Scientist: The site on this thioredoxin family protein from Ruminococcus mixes a tryptophan and other greasy side chains with acids, lysines and backbone groups that need hydrogen bonds. How can an antibody Fv cover the former while satisfying the latter?

The target is: MLLLPVIEIRGNSKEIFNNKDLYIVDFYASWCNPCKILLPTIEEVGRKENITIYKCNIDDNTELTKNFHIMSVPTLVFVKDGQEMKRLSGVHSKDEILTEYYSLRDSEL

The starting heavy and light variable domains are: VH: EVQLQQSGTVLARPGASVKMSCKASGYTFTNYAMHWVKQRPGQGLEWIGTISPKSGVTSYNQKFKGKAKLTAVTSASTAYMEVSSLTNEDSAVYYCTRGGYQGDNLFDYWGQGTSVTVSS VL: DVLMTQTPLSLPVSLGDQASISCRSSQSLSYENVNTGLEWYLQKPGQSPKLLIYKISNRYSGVPDRFSGSGSGTDFTLKISRVEAEDLGVYYCFQNLLTYTFGGGTKLEIK

The two are predicted to dock like this:
Amino acid sequence: MLLLPVIEIRGNSKEIFNNKDLYIVDFYASWCNPCKILLPTIEEVGRKENITIYKCNIDDNTELTKNFHIMSVPTLVFVKDGQEMKRLSGVHSKDEILTEYYSLRDSEL
Amino acid sequence: EVQLQQSGTVLARPGASVKMSCKASGYTFTNYAMHWVKQRPGQGLEWIGTISPKSGVTSYNQKFKGKAKLTAVTSASTAYMEVSSLTNEDSAVYYCTRGGYQGDNLFDYWGQGTSVTVSS
Amino acid sequence: DVLMTQTPLSLPVSLGDQASISCRSSQSLSYENVNTGLEWYLQKPGQSPKLLIYKISNRYSGVPDRFSGSGSGTDFTLKISRVEAEDLGVYYCFQNLLTYTFGGGTKLEIK
Repeated sequence: MLLLPVIEIRGNSKEIFNNKDLYIVDFYASWCNPCKILLPTIEEVGRKENITIYKCNIDDNTELTKNFHIMSVPTLVFVKDGQEMKRLSGVHSKDEILTEYYSLRDSEL
Repeated sequence: EVQLQQSGTVLARPGASVKMSCKASGYTFTNYAMHWVKQRPGQGLEWIGTISPKSGVTSYNQKFKGKAKLTAVTSASTAYMEVSSLTNEDSAVYYCTRGGYQGDNLFDYWGQGTSVTVSS
Repeated sequence: DVLMTQTPLSLPVSLGDQASISCRSSQSLSYENVNTGLEWYLQKPGQSPKLLIYKISNRYSGVPDRFSGSGSGTDFTLKISRVEAEDLGVYYCFQNLLTYTFGGGTKLEIK
């Protein structure tokens, strides 16, 4: 079975809230070229570290986008047990993303 | 016949704010992002920021964060930009222009520009 | 920030001449997963800018075939094979890959 750790969200799906593990939501837009630059990093983080990353196009998921109060793109939101733990706005390196992910995973919360 | 109709010339005092409009017609307003571009007299073009009318999400040139605020009212097919804390450096023509979710080009249709003059 | 440097700043021509305008970016605009977003705009006197060329070499709808774009990496060129009076104005290159940056402009004028 192929494991696909980078998953596109469709239709304002709220299925991501059923995932109780720590995951990342990548809010992006098709008109956002910095988002395209970030994409290889997102794919590498998901694939190499087996980290679940949901991709959320803000124009196709307007309710989710509003619920998370997204004010700019790209924005990475770290979610655990359905709750936002942290967010990073703009383009970030693999090391920056992994530092935040493992810090949150290793916390007792 | 895509058209972007911008609001009229503004004369303002230093320290004030100005809010200008860009009314879209001839296309589905929520299918395209709206961009704003600054041009000072005798100078080139400078991108200010972008708003998605569909989601309301914005993206700004770092130089203009806190200076410009972009909003949109989808029922009126109108985008707005507010420029605050005006100085002489804000005297410029401000354009709205659309960029698409479709195709690979940006800025295929432009408004006529709004001239802002900040008098000392 | 990506700097876009255009040369020349002013280009006086006679009608019917070939014109060539150069644009150089401070960083490569080539990425594996992104189409090159190098564009050219013309702003005629008293008008808004108009899109001429996108993705380096593709003419926008209604743009005459005397306009052509070329280049790669950091070096890009707009050529006008036979200048007409309607071509006068300021030409801007533009990149949309690493934020959004315009070149400083090249004024095409009749001498």

Colleague: Every structure and binding effect here is inferred by computation, not observed. Numbering runs sequentially along each chain; binder residues are marked heavy or light, and unmarked ones are the target's. Initially, heavy CDR-H1, H2 and H3 gather around target Trp31 and Asp59, while the light chain meets Asn33, Lys36 and Ile37.

Scientist: The first trial is light Tyr31→Leu, in CDR-L1. What happens?

Colleague: The calculation has no preference. The tyrosine has no stable contact, and although leucine reaches target Ile37, that brings no evident gain. The starting design remains the running best.

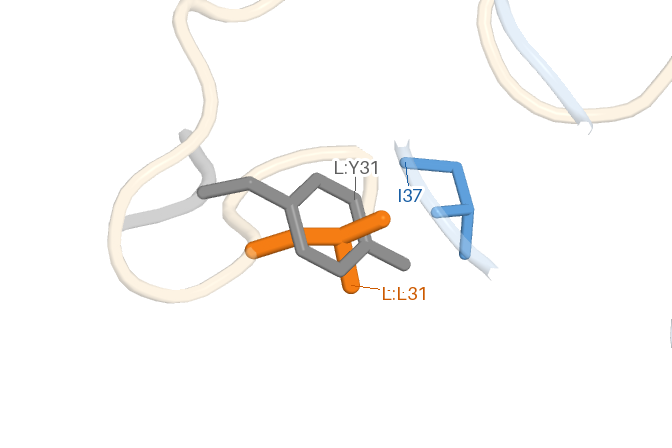
Light Tyr31→Leu beside target Ile37, with the old side chain gray, the new one orange and target residues blue. Only one of the repeated predictions is pictured each time, with dashes for its possible hydrogen bonds; the text goes by what most predictions agree on, which may be fewer bonds.

Scientist: And heavy Val57→Phe, in CDR-H2?

Colleague: It is strongly favored by the calculation and becomes the running best. Valine lies against target Ile58, Ile70 and Ser72; phenylalanine keeps these and adds Trp31, Thr65 and Met71. The broad ring probably fills a largely hydrophobic patch that valine only partly covers. The pose also shifts, trading some hydrogen bonds elsewhere.

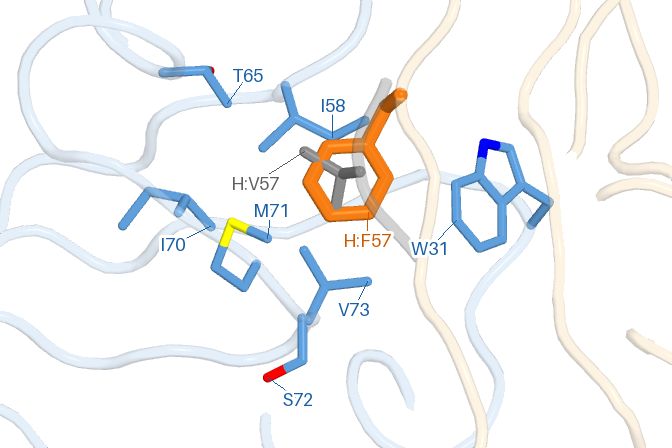
Heavy Val57→Phe among target Trp31, Ile58, Thr65, Ile70, Met71 and Ser72.

Scientist: What about heavy Gln102→Tyr, in CDR-H3?

Colleague: The calculation disfavors it. Either residue only grazes target Ser30 and Lys36, so local contacts explain little. Farther off, light Tyr31 and light Glu32 lose hydrogen bonds to Thr41 and the backbone of His92 and Lys94, suggesting a disturbance across the interface.

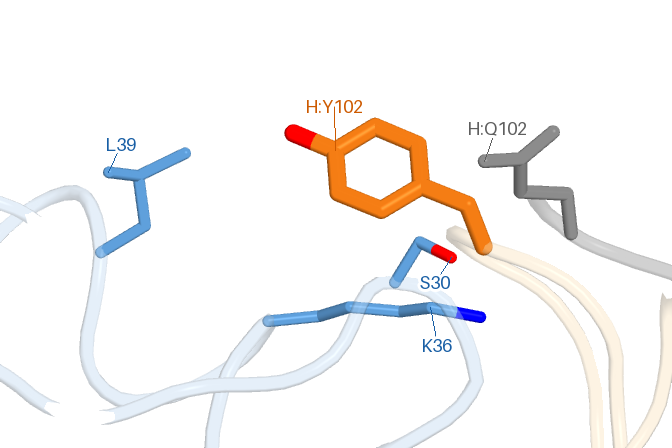
Heavy Gln102→Tyr near target Ser30, Lys36 and Leu39.

Scientist: How does heavy Ser52→Thr, in CDR-H2, fare?

Colleague: It is strongly disfavored. Serine rests against target Trp31 and hydrogen-bonds to Asp59, whereas threonine yields no reliable binding pose. The hydroxyl is preserved, so I suspect there is no room for the added methyl.

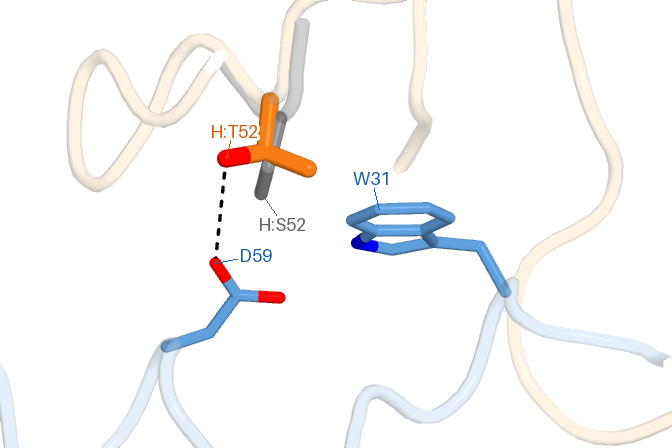
Heavy Ser52→Thr beside target Trp31 and Asp59.

Scientist: Take heavy Gly103→Leu, in CDR-H3.

Colleague: That is disfavored by the calculation. Glycine's backbone hydrogen bond to target Lys36 gives way to side-chain packing, and light Thr36 loses touch with Ile37. The loop may need glycine's flexibility to offer that bond.

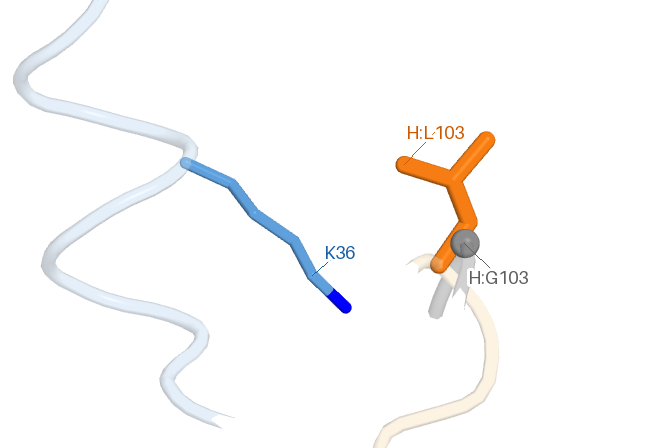
Heavy Gly103→Leu next to target Lys36.

Scientist: What comes of heavy Phe57→Val/heavy Gln102→Val/heavy Asn105→Ile?

Colleague: The calculation strongly disfavors the combination. Heavy Val57 gives up target Trp31, Thr65 and Met71, and heavy Val102 makes no lasting contact. In CDR-H3, heavy Asn105 hydrogen-bonds to Lys36 and the backbone of Trp31 and Cys32, which an isoleucine side chain cannot do. Losing the ring is a plausible cause, but the effects are not separable here.

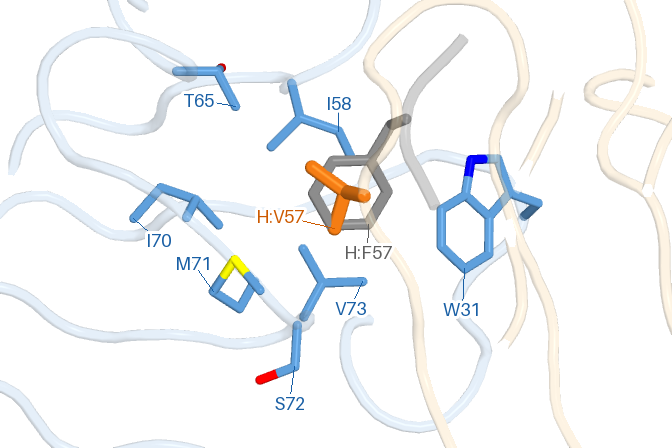
Heavy Phe57→Val with target Trp31, Ile58, Thr65, Ile70, Met71 and Ser72.

Scientist: And heavy Phe57→Leu alone?

Colleague: Strongly disfavored, with no dependable pose to inspect. Phenylalanine spans the patch from target Trp31 to Ile70. Leucine is greasy too, so the ring's flat shape and reach apparently matter.

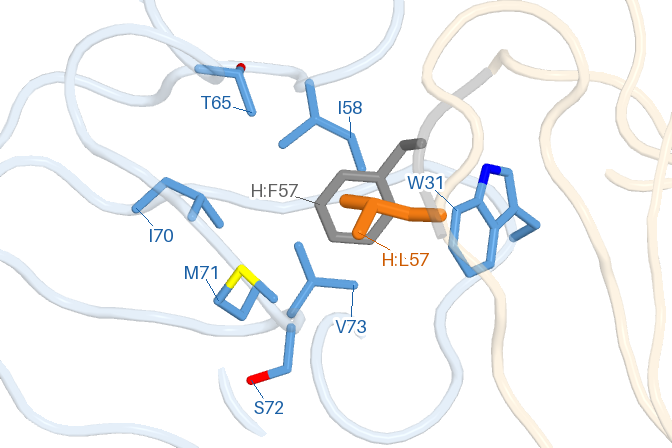
Heavy Phe57→Leu near target Trp31, Ile58, Ile70 and Met71.

Scientist: What does light Tyr31→Lys do?

Colleague: The calculation rates it level with the running best. In this background, tyrosine lies against target Ile37, Val91, His92 and Ser93, hydrogen-bonding to Thr41 and the His92 backbone. Lysine instead forms a salt bridge with Glu96. With other contacts gained and lost, it looks like an even trade, and tyrosine stays.

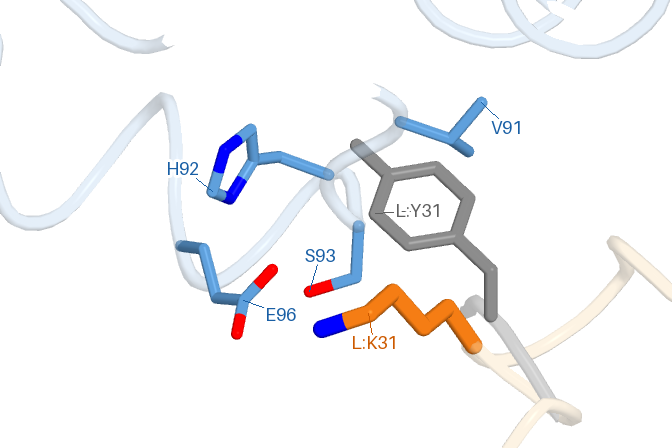
Light Tyr31→Lys near target Val91, His92, Ser93 and Glu96, with the old binder overlaid on the new pose.

Scientist: How about light Leu97→Trp, in CDR-L3?

Colleague: It is disfavored. Leucine sits against target Ile37, and tryptophan keeps that contact while adding Val91. The contacts don't account for the outcome, though the indole may be awkwardly large here.

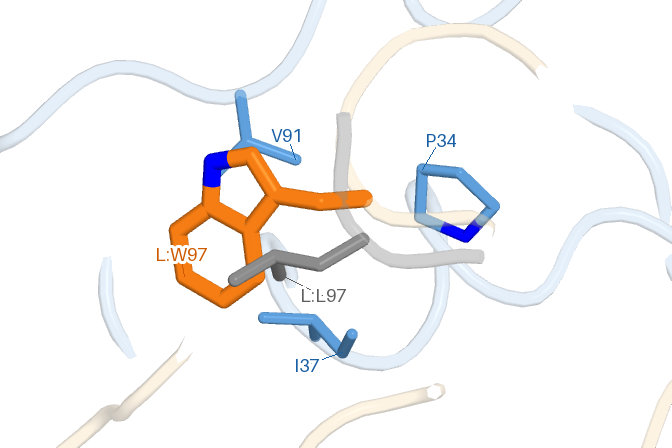
Light Leu97→Trp beside target Pro34, Ile37 and Val91.

Scientist: Consider heavy Phe57→Val/heavy Asn105→Ile/light Asn96→Ala.

Colleague: This set is strongly disfavored by the calculation. The pose moves, heavy Val57 again misses target Trp31, Thr65 and Met71, and heavy Ile105 only brushes Asn33. In CDR-L3, light Ala96 loses the amide that meets Asn33, though its backbone bonds there. No single mutation can be blamed.

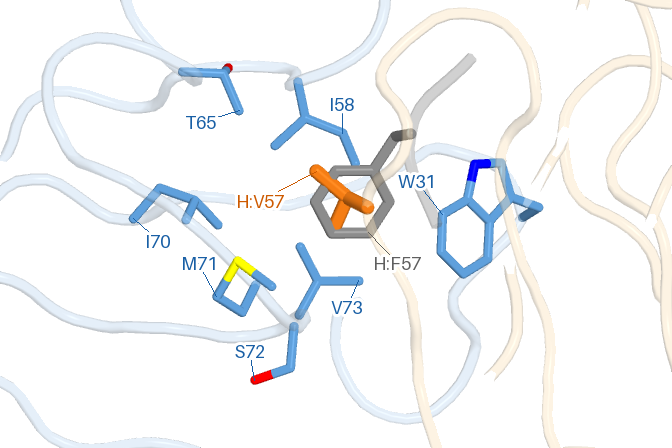
Heavy Phe57→Val with target Trp31, Ile58, Ile70, Ser72 and Val73.

Scientist: And heavy Asn105→Thr/light Val34→Asn/light Asn96→Gln?

Colleague: The calculation favors these, and they carry forward together. Light Gln96 preserves the hydrogen bond and packing with target Asn33. Heavy Thr105 drops the asparagine's contacts, and light position 34, in CDR-L1, has no persistent contact before or after. Heavy Ser52 gains a hydrogen bond to Trp31, but the contacts neither clearly explain the gain nor single out one mutation.

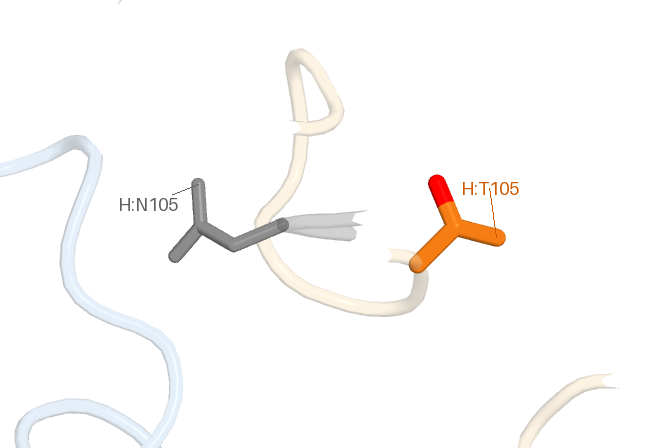
Heavy Asn105→Thr, with the old binder overlaid on the new pose and no target residue close enough to draw.

Scientist: What is the result of light Tyr31→Glu?

Colleague: It is neither favored nor disfavored, so tyrosine stays. Glutamate gives up the ring's packing and hydrogen bonds and merely skims target Ser93. Light Glu32 is no longer close to the like charge of Glu44, which may compensate.

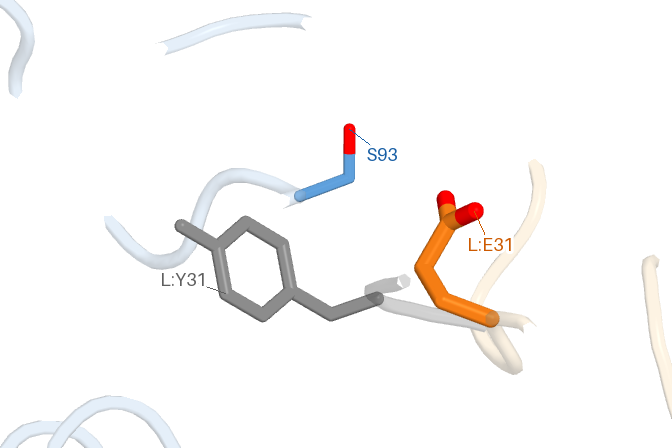
Light Tyr31→Glu near target Ser93, with the old binder overlaid on the new pose.

Scientist: And light Tyr31→Leu, in the present background?

Colleague: Now it is favored by the calculation and joins the running best. Leucine retains only the contact with target Val91, but light Glu32 settles against Ser93, light Gln96 against Ile37 and light Tyr100 against Pro34. The repulsion near Glu44 also goes, as it does with glutamate. Perhaps leucine helps its neighbors seat; since it is neutral in the starting design, the benefit seems to depend on context.

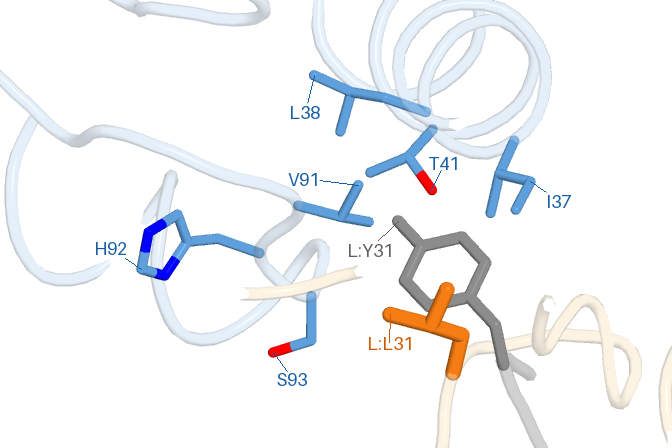
Light Tyr31→Leu near target Ile37, Thr41, Val91, His92 and Ser93.

Scientist: What about heavy Phe57→Leu/heavy Tyr101→Phe/light Glu32→Ser?

Colleague: The calculation strongly disfavors them and finds no trustworthy pose. In the running best, heavy Phe57 covers its patch, heavy Tyr101 grazes target Ser30, and light Glu32 bonds to the Lys94 backbone. Heavy Leu57 alone has the same effect earlier, so this says little about the other two.

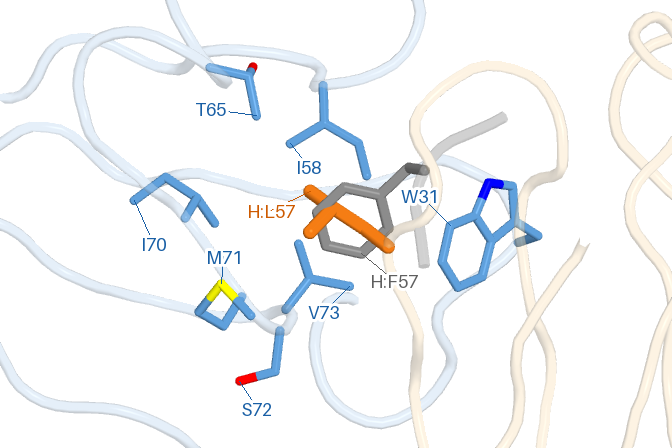
Heavy Phe57→Leu near target Trp31, Ile58, Thr65 and Ile70.

Scientist: How does heavy Phe57→Val fare by itself?

Colleague: It is strongly disfavored. Valine touches target Ile58, Ser72 and Val73 but abandons Trp31, Thr65, Ile70 and Met71. As the pose shifts, heavy Ser52 loses its bond to Trp31 and heavy Lys54 its salt bridge with Asp60. New backbone hydrogen bonds apparently cannot replace the ring, which may position the whole loop.

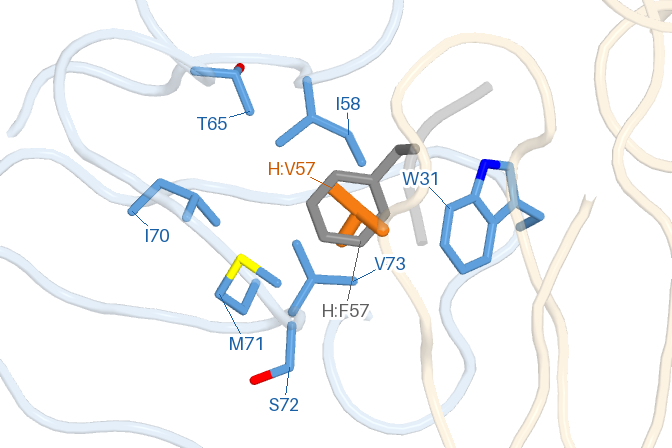
Heavy Phe57→Val among target Trp31, Ile58, Ile70, Ser72 and Val73.

Scientist: Take heavy Ser59→Lys/light Asn35→Tyr/light Leu98→Gly.

Colleague: Together they are strongly disfavored by the calculation. In CDR-H2, heavy Lys59 trades serine's bond to the target Met71 backbone for one to Val73. Light Tyr35, in CDR-L1, loses Ile37, while light position 98, in CDR-L3, makes only glancing contact either way. Heavy Asp104 also loses its salt bridge with Lys36. Any of the mutations could contribute.

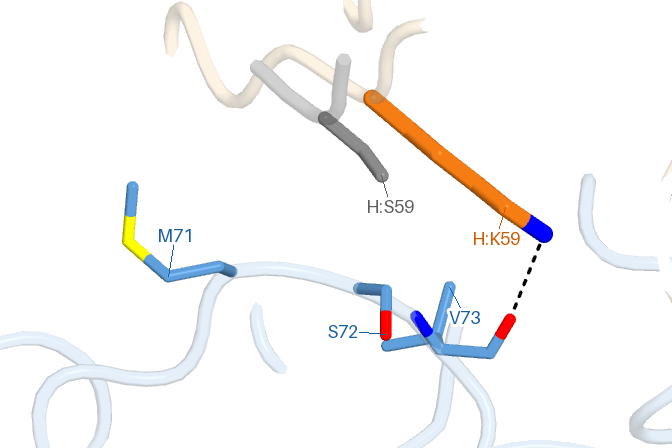
Heavy Ser59→Lys beside target Met71, Ser72 and Val73.

Scientist: And light Asn35→Lys?

Colleague: The calculation disfavors it. Asparagine nestles against target Ile37; lysine hardly reaches it, and light Gln96 loses that contact too. A long, charged side chain probably suits this hydrophobic spot poorly.

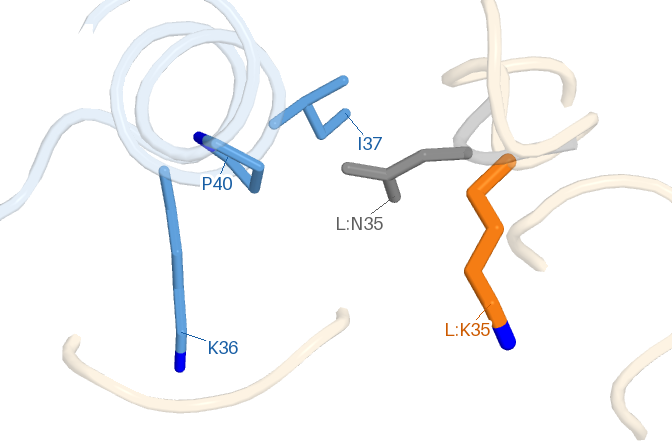
Light Asn35→Lys near target Lys36, Ile37 and Pro40.

Scientist: What happens with heavy Ala33→Ile, in CDR-H1?

Colleague: It is strongly disfavored. Both residues contact target Trp31, but with isoleucine, heavy Thr50 and heavy Ser52 lose their respective packing and hydrogen bond there, and heavy Ser59 loses its bond to Met71. The extra bulk likely pushes the tryptophan out of place.

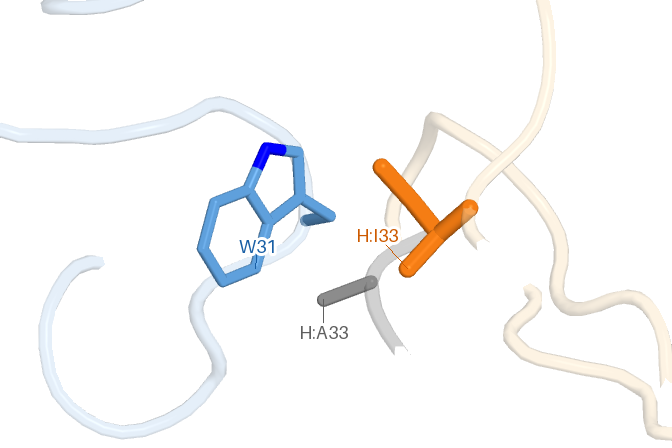
Heavy Ala33→Ile against target Trp31.

Scientist: Which design comes out best overall?

Colleague: The one carrying heavy Val57→Phe/heavy Asn105→Thr/light Tyr31→Leu/light Val34→Asn/light Asn96→Gln. The calculation strongly favors it over the start and predicts its interface with confidence.

Its sequences are: VH: EVQLQQSGTVLARPGASVKMSCKASGYTFTNYAMHWVKQRPGQGLEWIGTISPKSGFTSYNQKFKGKAKLTAVTSASTAYMEVSSLTNEDSAVYYCTRGGYQGDTLFDYWGQGTSVTVSS VL: DVLMTQTPLSLPVSLGDQASISCRSSQSLSLENNNTGLEWYLQKPGQSPKLLIYKISNRYSGVPDRFSGSGSGTDFTLKISRVEAEDLGVYYCFQQLLTYTFGGGTKLEIK

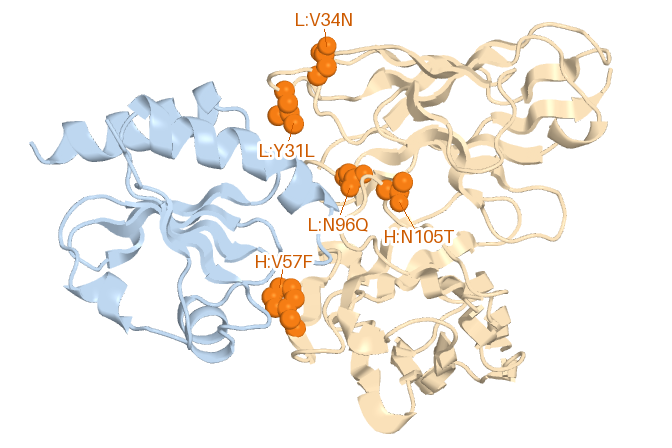
The final complex, with the target pale blue, the binder pale orange and side chains that differ from the start as orange spheres.

Scientist: So what does this target want from a binder?

Colleague: Above all, the predictions favor an aromatic ring at heavy position 57, covering target Trp31, Ile58 and Ile70, with small neighbors: heavy Ala33 against Trp31, and heavy Ser52 bonding to Trp31 and Asp59. Polar partners surround this core, with heavy Ser55 at Asp59, heavy Lys54 at Asp60, and heavy Gly103 and heavy Asp104 at Lys36. On the other side, they favor moderately sized light Leu31, light Asn35 and light Leu97 against Ile37 or Val91, and the retained light Gln96 offers an amide to Asn33. They argue against valine or leucine at heavy 57, lysine at light 35, and the added bulk tried at heavy 33, 52, 102 and 103 or light 97.